# Side-chain preferences of a minibinder against the BURP domain of Vicia faba USP

The target is the BURP domain of the unknown seed protein USP from Vicia faba.

Target sequence: LFFEHDLHPGKNFNLGHTNSVGSIIRPFTKSRQGVTDSIWLANKEKQSLEDFCYSPTAIAEHKHCVSSLKSMIDQVISHFGSTKIKAISSNFAPYQDQYVVEDVKKVGDNAVMCHRLNFEKVVFNCHQVRDTTAYVVSLVASDGTKTKALTVCHHDTRGMNPELLYEALEVTPGTVPVCHFIGNKAAAWVPN

Starting minibinder sequence: QSEISFEFYVSEDGNPSKFHIAYLIYIAIKFANEDGLRLLKKYRKKHPDKIVDKGIELATRKINGEDVDDEFDDFDDFDDFFF

Predicted complex (target, then binder):
């Protein structure tokens, strides 16, 4: 998690240890741990389903889970009421401790974000939060490797987990715009 | 008129979003979307792919007036495009 006003060329992110999980955390969750999409275990599958599929929606959130690509696309088209949409895949998986922002490019507003929840059974959690901006951020790792990270900034943070947000940024939900990177096996769906 | 967006790559190789290509297949078949079909054919020239070829074949038949909905529902390999 980070502030939107810090998202600019020259910003340094430390993603190597405890902070890499914090920067990729999905903050619209009841779980204190903050869930990443990269780890699978049987107990974690049930917890991920409870946290993202079966739990109540957060303030200003719409969410659903799908188990196929056809269902995902059908639901996204239905949600926007239009076929004039585009999808941006995320393959960001940080391997280095530090990354410097080289460029920030806006992709769209009010994205539907789809995240894969487990590795054996295909399930995606798709959700949209009101007043959201999506970016593609160009990053340079400490070894000079260039990568791009799909990033979402939430202007309406009222539905965020208050303990997660306070631990990361020492703010409460509903006060300032907060961003997070999107990990691998995820996509942003945005209107054209 | 929609254009293929190649401008937002989150991978090193600069390839288009696979989710976006899957979306083009879906709308070309389900809605007989001619722009979607045109963009799929443009993608196919640079990126040969069996899933895209089947998508183009079904979409072409749908645009020509055939009912392909049952065949699209049976297109189980569609999800394999990502996995």
């Amino acid at each position: 998690l980070f502030f939107e006003h810090d998202l600019h060329p020259g910003k340094n992110f430390n993603l190597g240890h405890t902070n890499s999980v914090g920067s990729i955390i999905r903050p619209f969750t009841k779980s204190r741990q903050g869930v990443t999409d990269s780890i699978w275990l049987a107990n974690k599958e049930k917890q991920s389903l409870e946290d993202f599929c079966y739990s109540p929606t957060a303030i200003a959130e719409h969410k659903h889970c799908v188990s196929s690509l056809k269902s995902m696309i059908d639901q996204v088209i239905s949600h926007f009421g239009s076929t004039k949409i585009k999808a941006i895949s995320s393959n960001f998986a940080p391997y280095q401790d530090q990354y410097v922002v080289e460029d920030v490019k806006k992709v769209g507003d009010n994205a539907v974000m789809c995240h894969r929840l487990n590795f054996e059974k295909v399930v995606f959690n798709c959700h949209q939060v009101r007043d959201t901006t999506a970016y593609v951020v160009s990053l340079v790792a400490s070894d000079g490797t260039k990568t791009k990270a799909l990033t979402v900034c939430h202007h309406d943070t009222r539905g965020m987990n208050p303990e997660l947000l306070y631990e990361a940024l020492e703010v409460t939900p509903g006060t300032v715009p907060v961003c997070h990177f999107i990990g691998n096996k995820a996509a942003a769906w945005v209107p054209n | 008129q929609s254009e293929i967006s190649f401008e937002f790559y989150v991978s090193e190789d600069g390839n288009p979003s696979k989710f976006h290509i899957a979306y083009l297949i879906y709308i070309a078949i389900k809605f007989a979307n001619e722009d979607g079909l045109r963009l799929l054919k443009k993608y196919r020239k640079k990126h040969p792919d069996k899933i895209v070829d089947k998508g183009i074949e079904l979409a072409t038949r749908k645009i020509n007036g055939e009912d392909v909905d049952d065949e699209f529902d049976d297109f189980d390999d569609f999800d394999d495009f990502f996995f």

Nothing here is measured in a laboratory: the structures are predicted, and each effect is judged from a computed assessment of the interface.

## The helical face and the strand beside it

The first variant carries the substitution F78->W in binder helix 5, where phenylalanine rests against L69, K70 and I73 of a target helix. It ranks about level with the starting design, which remains the reference, the best design so far. Tryptophan keeps L69 and K70 but loses I73, and the binder's backbone hydrogen bonds to K70 disappear, so the larger ring appears to offer no net advantage.

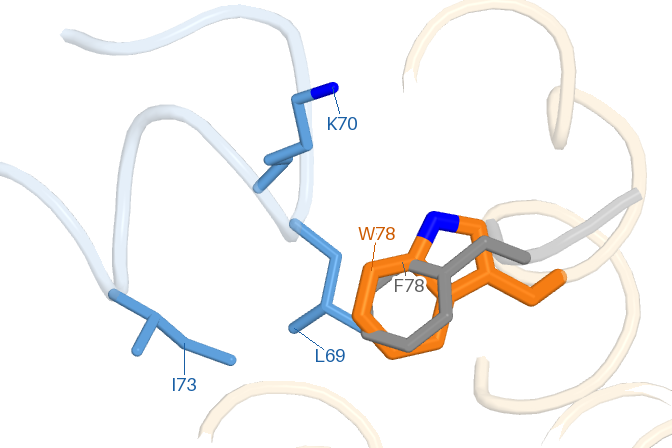
F78->W beside target L69, K70 and I73, with the old side chain in gray, the new one in orange and target residues in blue. The close-ups each come from a single predicted structure, whose polar contacts are dashed; some don't hold up in repeat predictions, and the text doesn't count them.

S5->D, V10->P and H20->P come together. Binder S5 has no stable contact, V10 grazes target K148, and H20 in helix 1 lies against target K86 and A87, hydrogen bonding to the A87 backbone. Predicted binding is probably weaker. D5 reaches K86, P10 has no lasting partner, and P20 retains only the packing on A87. Proline may disturb helix 1, although its effect is not isolated.

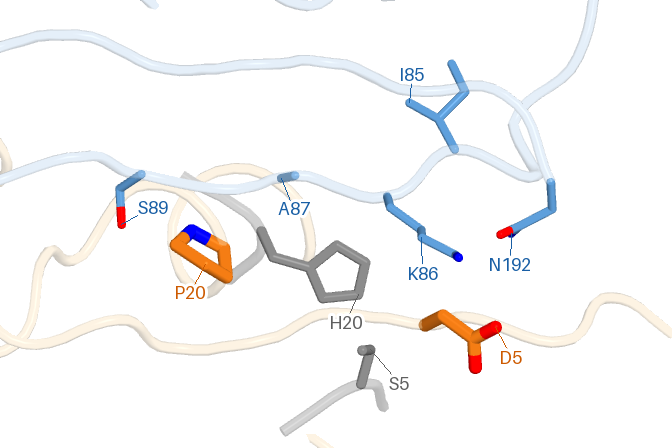
H20->P and S5->D with target I85, K86, A87, S89 and N192.

I4->L and E12->D alter two binder loop residues that lack persistent target contacts. The ranking is essentially unchanged. L4 brushes target T83, I85 and N192, while D12 hydrogen bonds to target N91; such contacts from potentially mobile loops may add little.

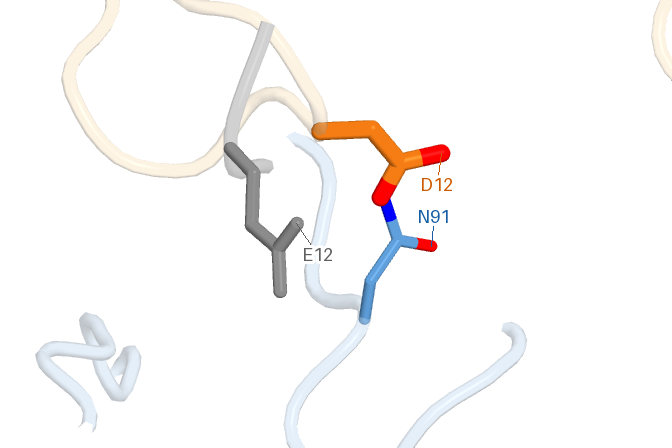
E12->D near target N91, with the old binder superposed on the new pose.

D79->W replaces a helix 5 aspartate that touches target S68 and L69 and hydrogen bonds to the L69 backbone. Predicted binding stays about the same. Tryptophan retains only the packing against L69, and the pose shifts. New contacts, including a salt bridge from binder E3 to target R116, may offset the losses.

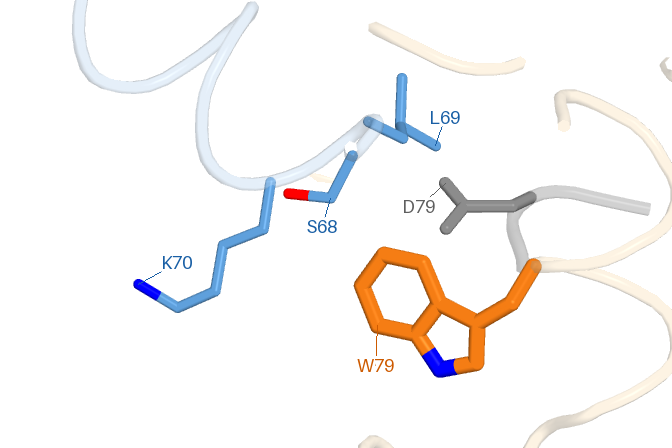
D79->W beside target S68, L69 and K70.

The next variant combines F8->Y, at a loop position that skims target K86 and K105, with A22->F, where helix 1 meets target L69. It ranks alongside the reference. Y8 settles against target K86, I88, K105 and V107, and F22 adds target I73. Binder F19 and Y23, however, lose target F124 and I77 respectively, suggesting that packing is merely redistributed.

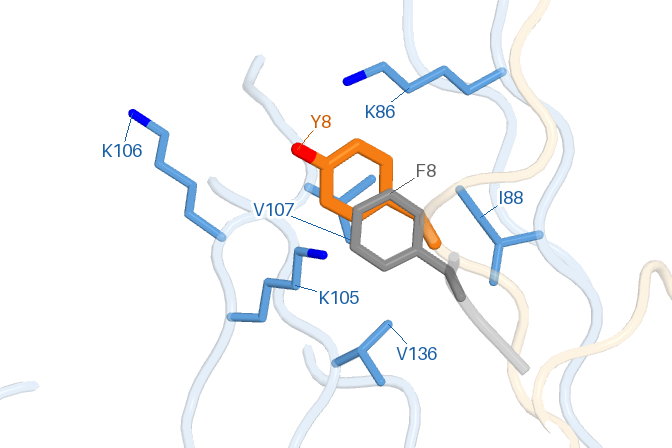
F8->Y among target K86, I88, K105 and V107.

S5->N and V10->L change loop residues with little or no contact, while the accompanying Y23->V replaces a helix 1 tyrosine that lies against target I73, I77, I85 and W189 and hydrogen bonds to the T83 backbone. There is no clear change in predicted binding. V23 keeps only W189, but in a shifted pose N5 forms backbone hydrogen bonds with target I85 and A87. This strand pairing may compensate for the missing ring.

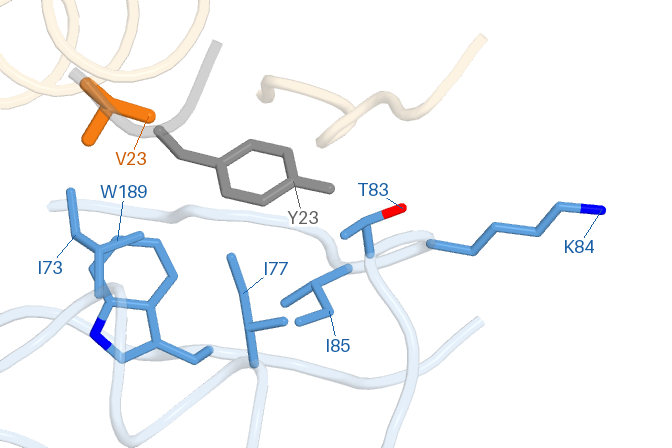
Y23->V with target I73, I77, T83, I85 and W189.

H20->F, F78->Q and D79->F together alter the binder's contact with target K86 and A87 and its contacts with S68, L69, K70 and I73. The variant holds roughly the same rank. F20 touches K86, F79 touches L69, and Q78 makes no stable contact. Binder Y9 engages the target strand from K86 to I88, perhaps making up the difference.

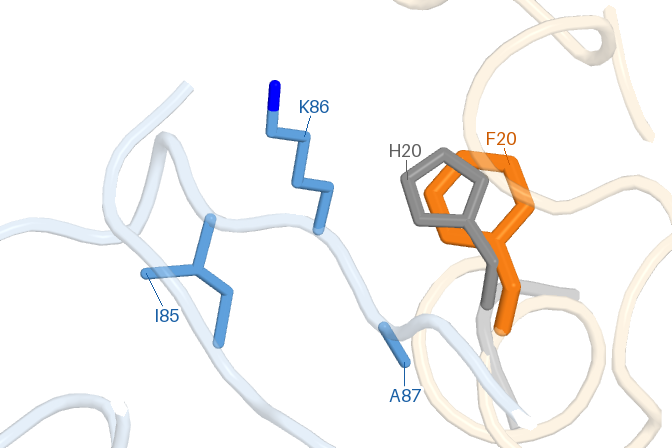
H20->F beside target I85, K86 and A87.

Another combination is H20->L, F72->Q and F78->M. In the reference, H20 meets target K86 and A87, F78 covers the target helix, and F72 in helix 4 holds target K70 through packing and a backbone hydrogen bond. Predicted binding is far weaker. No reliable pose emerges, so contacts cannot explain the result, though removing three rings at once might compromise both the interface and the binder's fold.

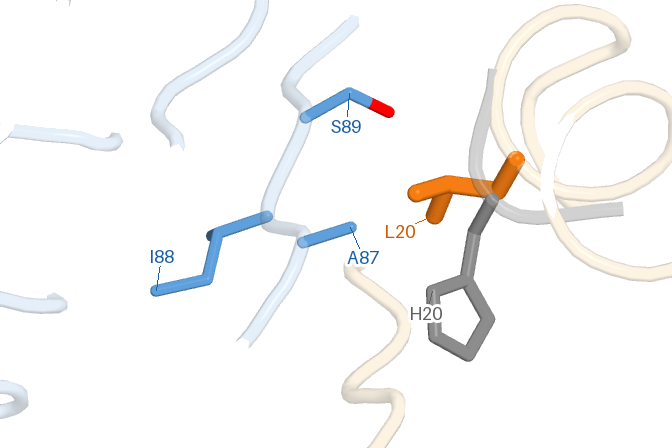
H20->L near target A87, I88 and S89, with the old binder overlaid on the new pose.

## The loops and the charged edges

S17->W is paired with F78->V. Binder S17, just before helix 1, touches target I88 and hydrogen bonds to A87 and S89, while F78 rests on target L69, K70 and I73. The pair ranks far lower. W17 has no stable contact, and V78 only grazes L69 and K70. Because an earlier variant tolerates losing the F78 contacts, the loss of serine's close hydrogen bonding is a plausible cause, but it is not tested alone.

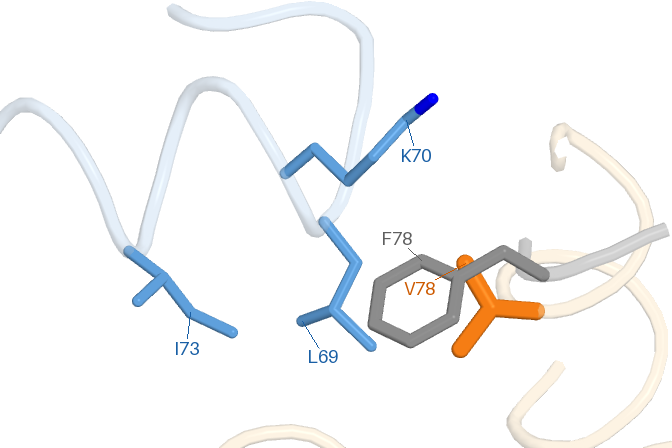
F78->V beside target L69, K70 and I73.

On its own, V10->L lengthens the loop side chain that just reaches target K148. The substitution is predicted to diminish binding. Leucine contacts target I88, S89, S90, V136, K148 and L150, and its backbone hydrogen bonds to N91. Meanwhile, binder S17 loses its bond to the S89 backbone and binder A22 leaves target L69. Accommodating leucine may displace other parts of the binder, a cost not evident in the shifted pose with N5 and V23.

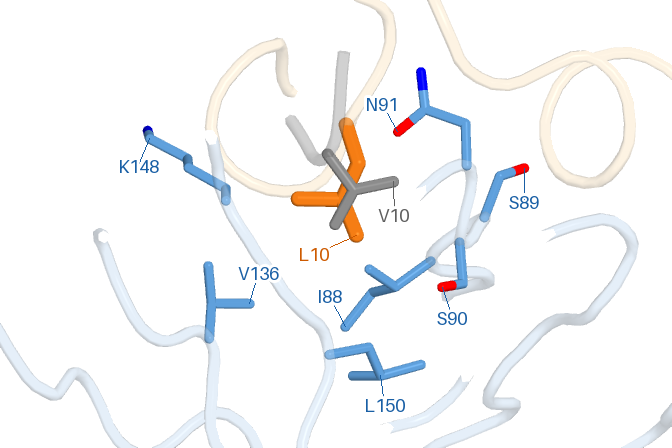
V10->L among target I88, S89, S90, N91, V136, K148 and L150.

F8->D, H20->F and F83->E are introduced together. F8 lightly touches target K86 and K105, H20 sits on K86 and A87, and the terminal F83 lies against target R116, V122 and F124. Predicted binding is stronger, and all three substitutions pass into the new reference. D8 forms a salt bridge with K105 and E83 with R116, while F20 keeps histidine's packing without its hydrogen bond. Charge pairing with these basic residues is the likely benefit.

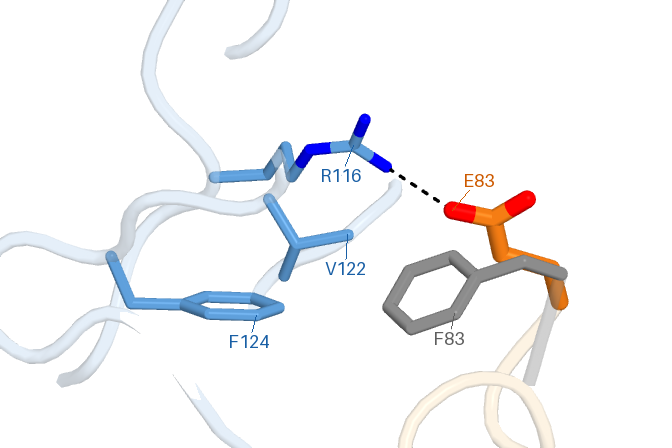
F83->E with target R116, V122 and F124.

The reversion F20->H changes only the ring resting on target K86 and A87. It ranks about the same, and F20 is retained. Histidine restores the hydrogen bond to the A87 backbone without evident benefit, which suggests that the preceding gain comes from D8, E83 or both.

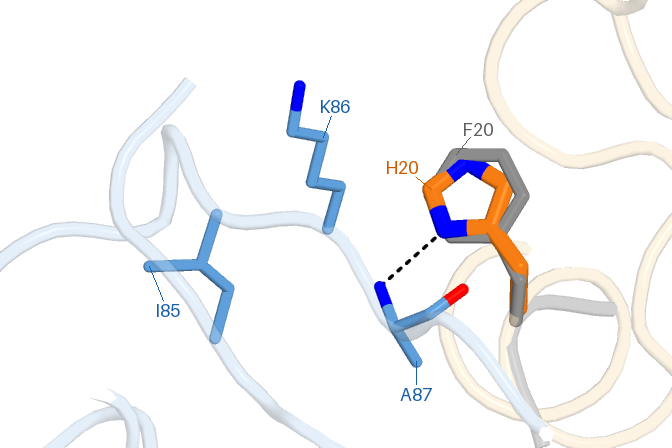
F20->H beside target I85, K86 and A87.

D8->Y and E83->W replace the partners of target K105 and R116. They are joined by Y26->W in helix 1, where tyrosine lies along target K70, I73, D74 and I77 and hydrogen bonds to D74. This variant ranks lower. In a shifted pose, W26 keeps the D74 bond, Y8 meets target K86 and I88, and W83 meets target R116, F124 and K185. Aromatic packing seems a poor exchange for the salt bridges, although W26 may also contribute.

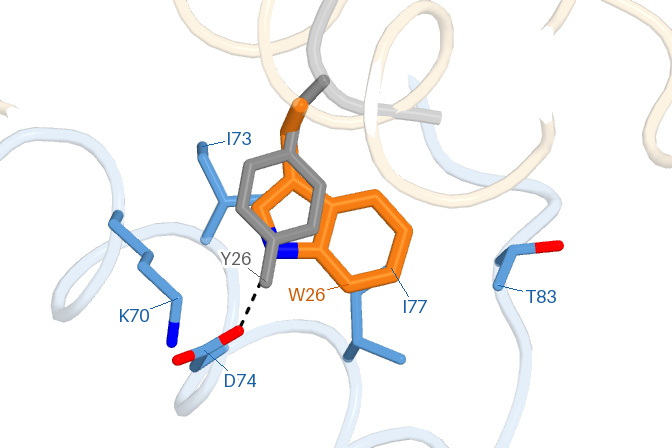
Y26->W with target K70, I73, D74, I77 and T83.

The next variant contains V10->I, Y26->H and F31->N. In the current reference, V10 nestles among target I88, S89, S90, V136 and K148, Y26 spans the target helix, and F31 in helix 1 touches target T83. The combination is predicted to diminish binding. I10 adds target L150 and a backbone bond to S89, but H26 loses I77 while keeping its D74 bond, and N31 scarcely reaches T83. Reduced packing by helix 1 may be responsible, as may extra bulk at position 10.

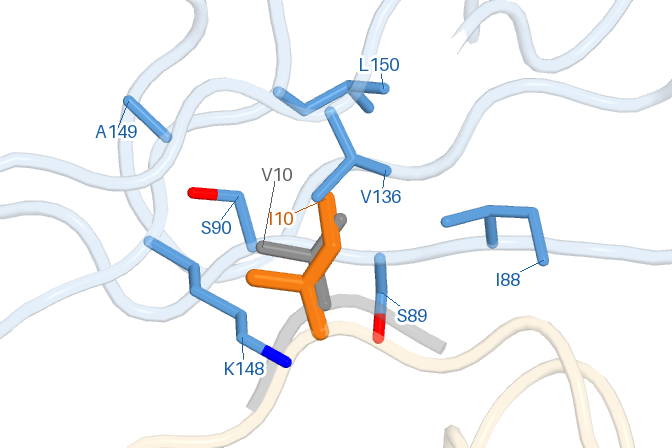
V10->I among target I88, S89, S90, V136, K148 and L150.

## The surface under the binder's C-terminus

F82->I exchanges a helix 5 ring that contacts target V122 and F124 for a branched aliphatic side chain. The substitution is predicted to boost binding and is carried forward. I82 lies against target L69 and F124, and binder S17 regains its hydrogen bond to the target S89 backbone. The smaller hydrophobic group may seat the binder more comfortably.

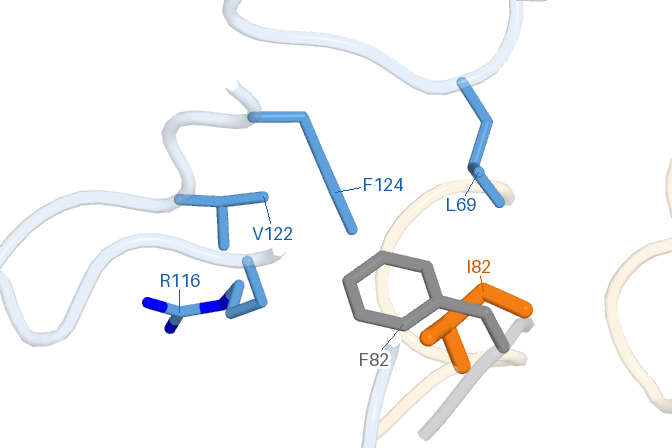
F82->I with target L69, R116, V122 and F124.

I82->L and E83->F alter the last two binder residues, of which I82 touches target L69 and F124 and E83 now forms salt bridges with target R116 and K185. Predicted binding is weaker. L82 keeps only L69, and F83 rests on R116 and V122 with no charge to offer. The lost salt bridges are a likely cause, though the change of shape at position 82 cannot be excluded.

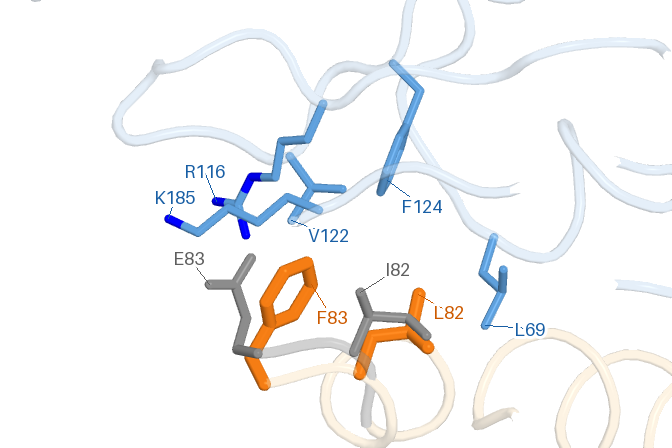
E83->F and I82->L with target L69, R116, V122, F124 and K185.

D79->Y and E83->Y replace two acids: D79 touches target S68 and hydrogen bonds to the L69 backbone, and E83 pairs with target R116 and K185. The variant ranks far below the reference. Its pose is too uncertain to assign contacts. Earlier variants tolerate aromatic residues at position 79, which points tentatively to the loss of E83, or of both charges together.

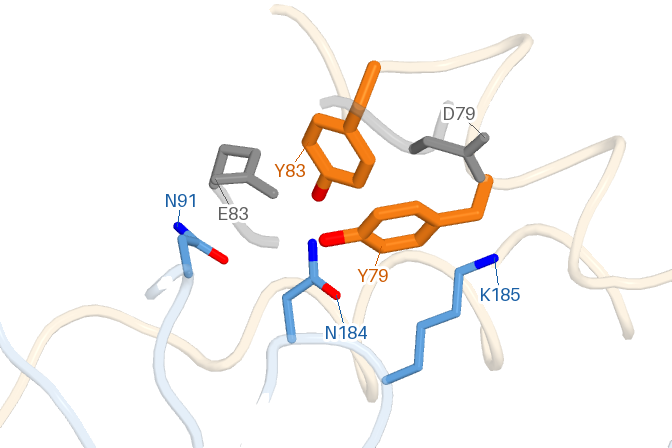
D79->Y and E83->Y near target N91, N184 and K185, with the old binder superposed on the new pose.

## The target strand and its flanking loops

E12->D shortens a loop residue that touches and hydrogen bonds to target T147, while F31->Y adds a hydroxyl to the ring on target T83. The pair ranks slightly higher and becomes the reference. D12 keeps the T147 bond and gains packing with target N91 and K148, whereas Y31 stays on T83. A closer loop fit could explain the small gain, but neither substitution is isolated, and E12->D with I4->L makes no clear difference in the starting design.

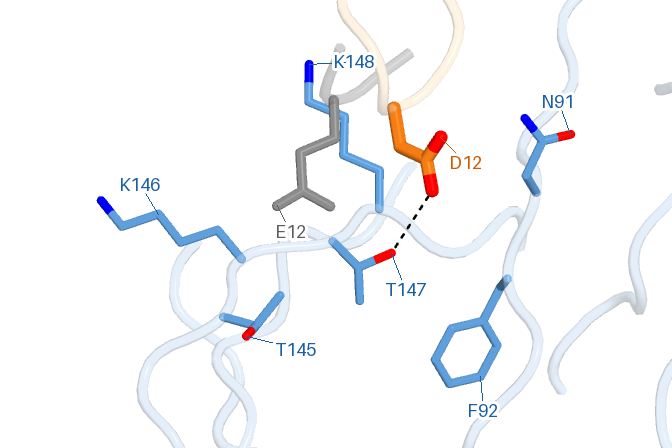
E12->D among target N91, F92, T147 and K148.

In this background, F20->H again replaces the phenylalanine lying on target K86 and A87. Predicted binding is practically unchanged, so F20 stays. Histidine recovers the A87 backbone bond, while binder Y23 loses target I73 and I77. Either ring appears adequate at position 20.

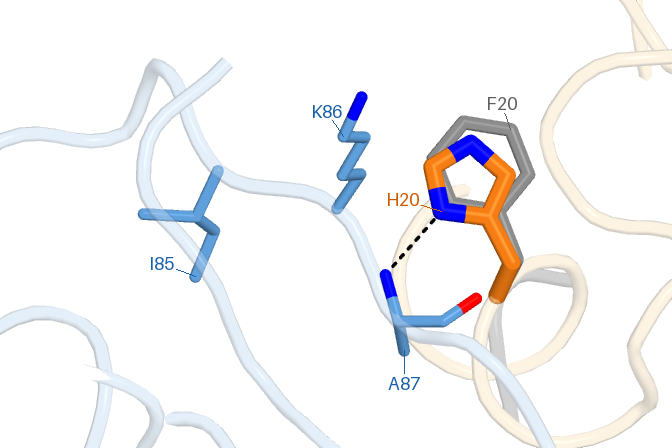
F20->H with target I85, K86 and A87.

## What the predictions favor

The best design overall carries F8->D, E12->D, H20->F, F31->Y, F82->I and F83->E. It ranks far higher than the start, and its interface is predicted with confidence.

Final minibinder sequence: QSEISFEDYVSDDGNPSKFFIAYLIYIAIKYANEDGLRLLKKYRKKHPDKIVDKGIELATRKINGEDVDDEFDDFDDFDDFIE

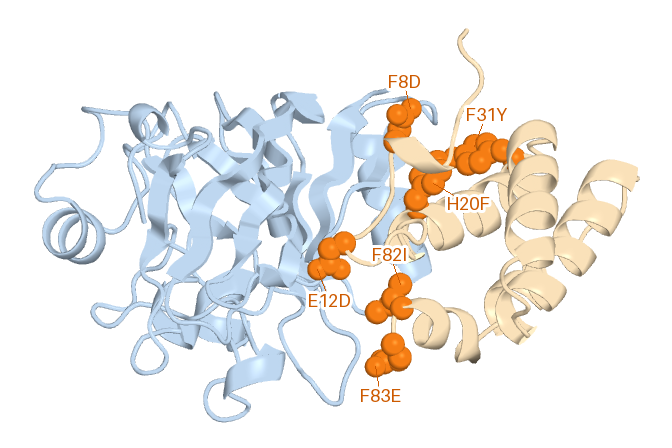
The whole final complex, with the target in pale blue, the binder in pale orange and side chains that differ from the start as orange spheres.

In the predicted complex, aromatic residues of binder helix 1 carry the center of the interface. F19 sits among target L69, M72, F124, A187 and W189; Y23 covers target I73, I77, I85 and W189; and Y26 follows the target helix and hydrogen bonds to D74. The case for them is mainly structural, since F19 is never varied, valine at 23 is tolerated in one shifted pose, and both lower-ranking Y26 variants include other substitutions. Binder F72, F78 and D79 extend the contact around target L69 and K70.

Around this center, the predictions favor acidic binder residues, especially glutamate at 83 facing target R116 and K185. Aspartate at 8 arrives in the same gain, although its salt bridge to target K105 is not among the final contacts. Isoleucine is preferred to phenylalanine at binder position 82, the only gain traced to a single substitution. Position 20 accepts phenylalanine or histidine, and D12 with Y31 gives a slight advantage. The predictions also favor keeping a small hydrogen-bonding serine at 17 and valine at 10.

The binder changes to avoid, on the evidence of combined substitutions, are aromatic residues at 83, tryptophan at 17, probably proline at 20, and the simultaneous removal of the rings at 20, 72 and 78. Added contact is not sufficient in itself: leucine at 10, introduced alone, touches more of the target and still weakens predicted binding.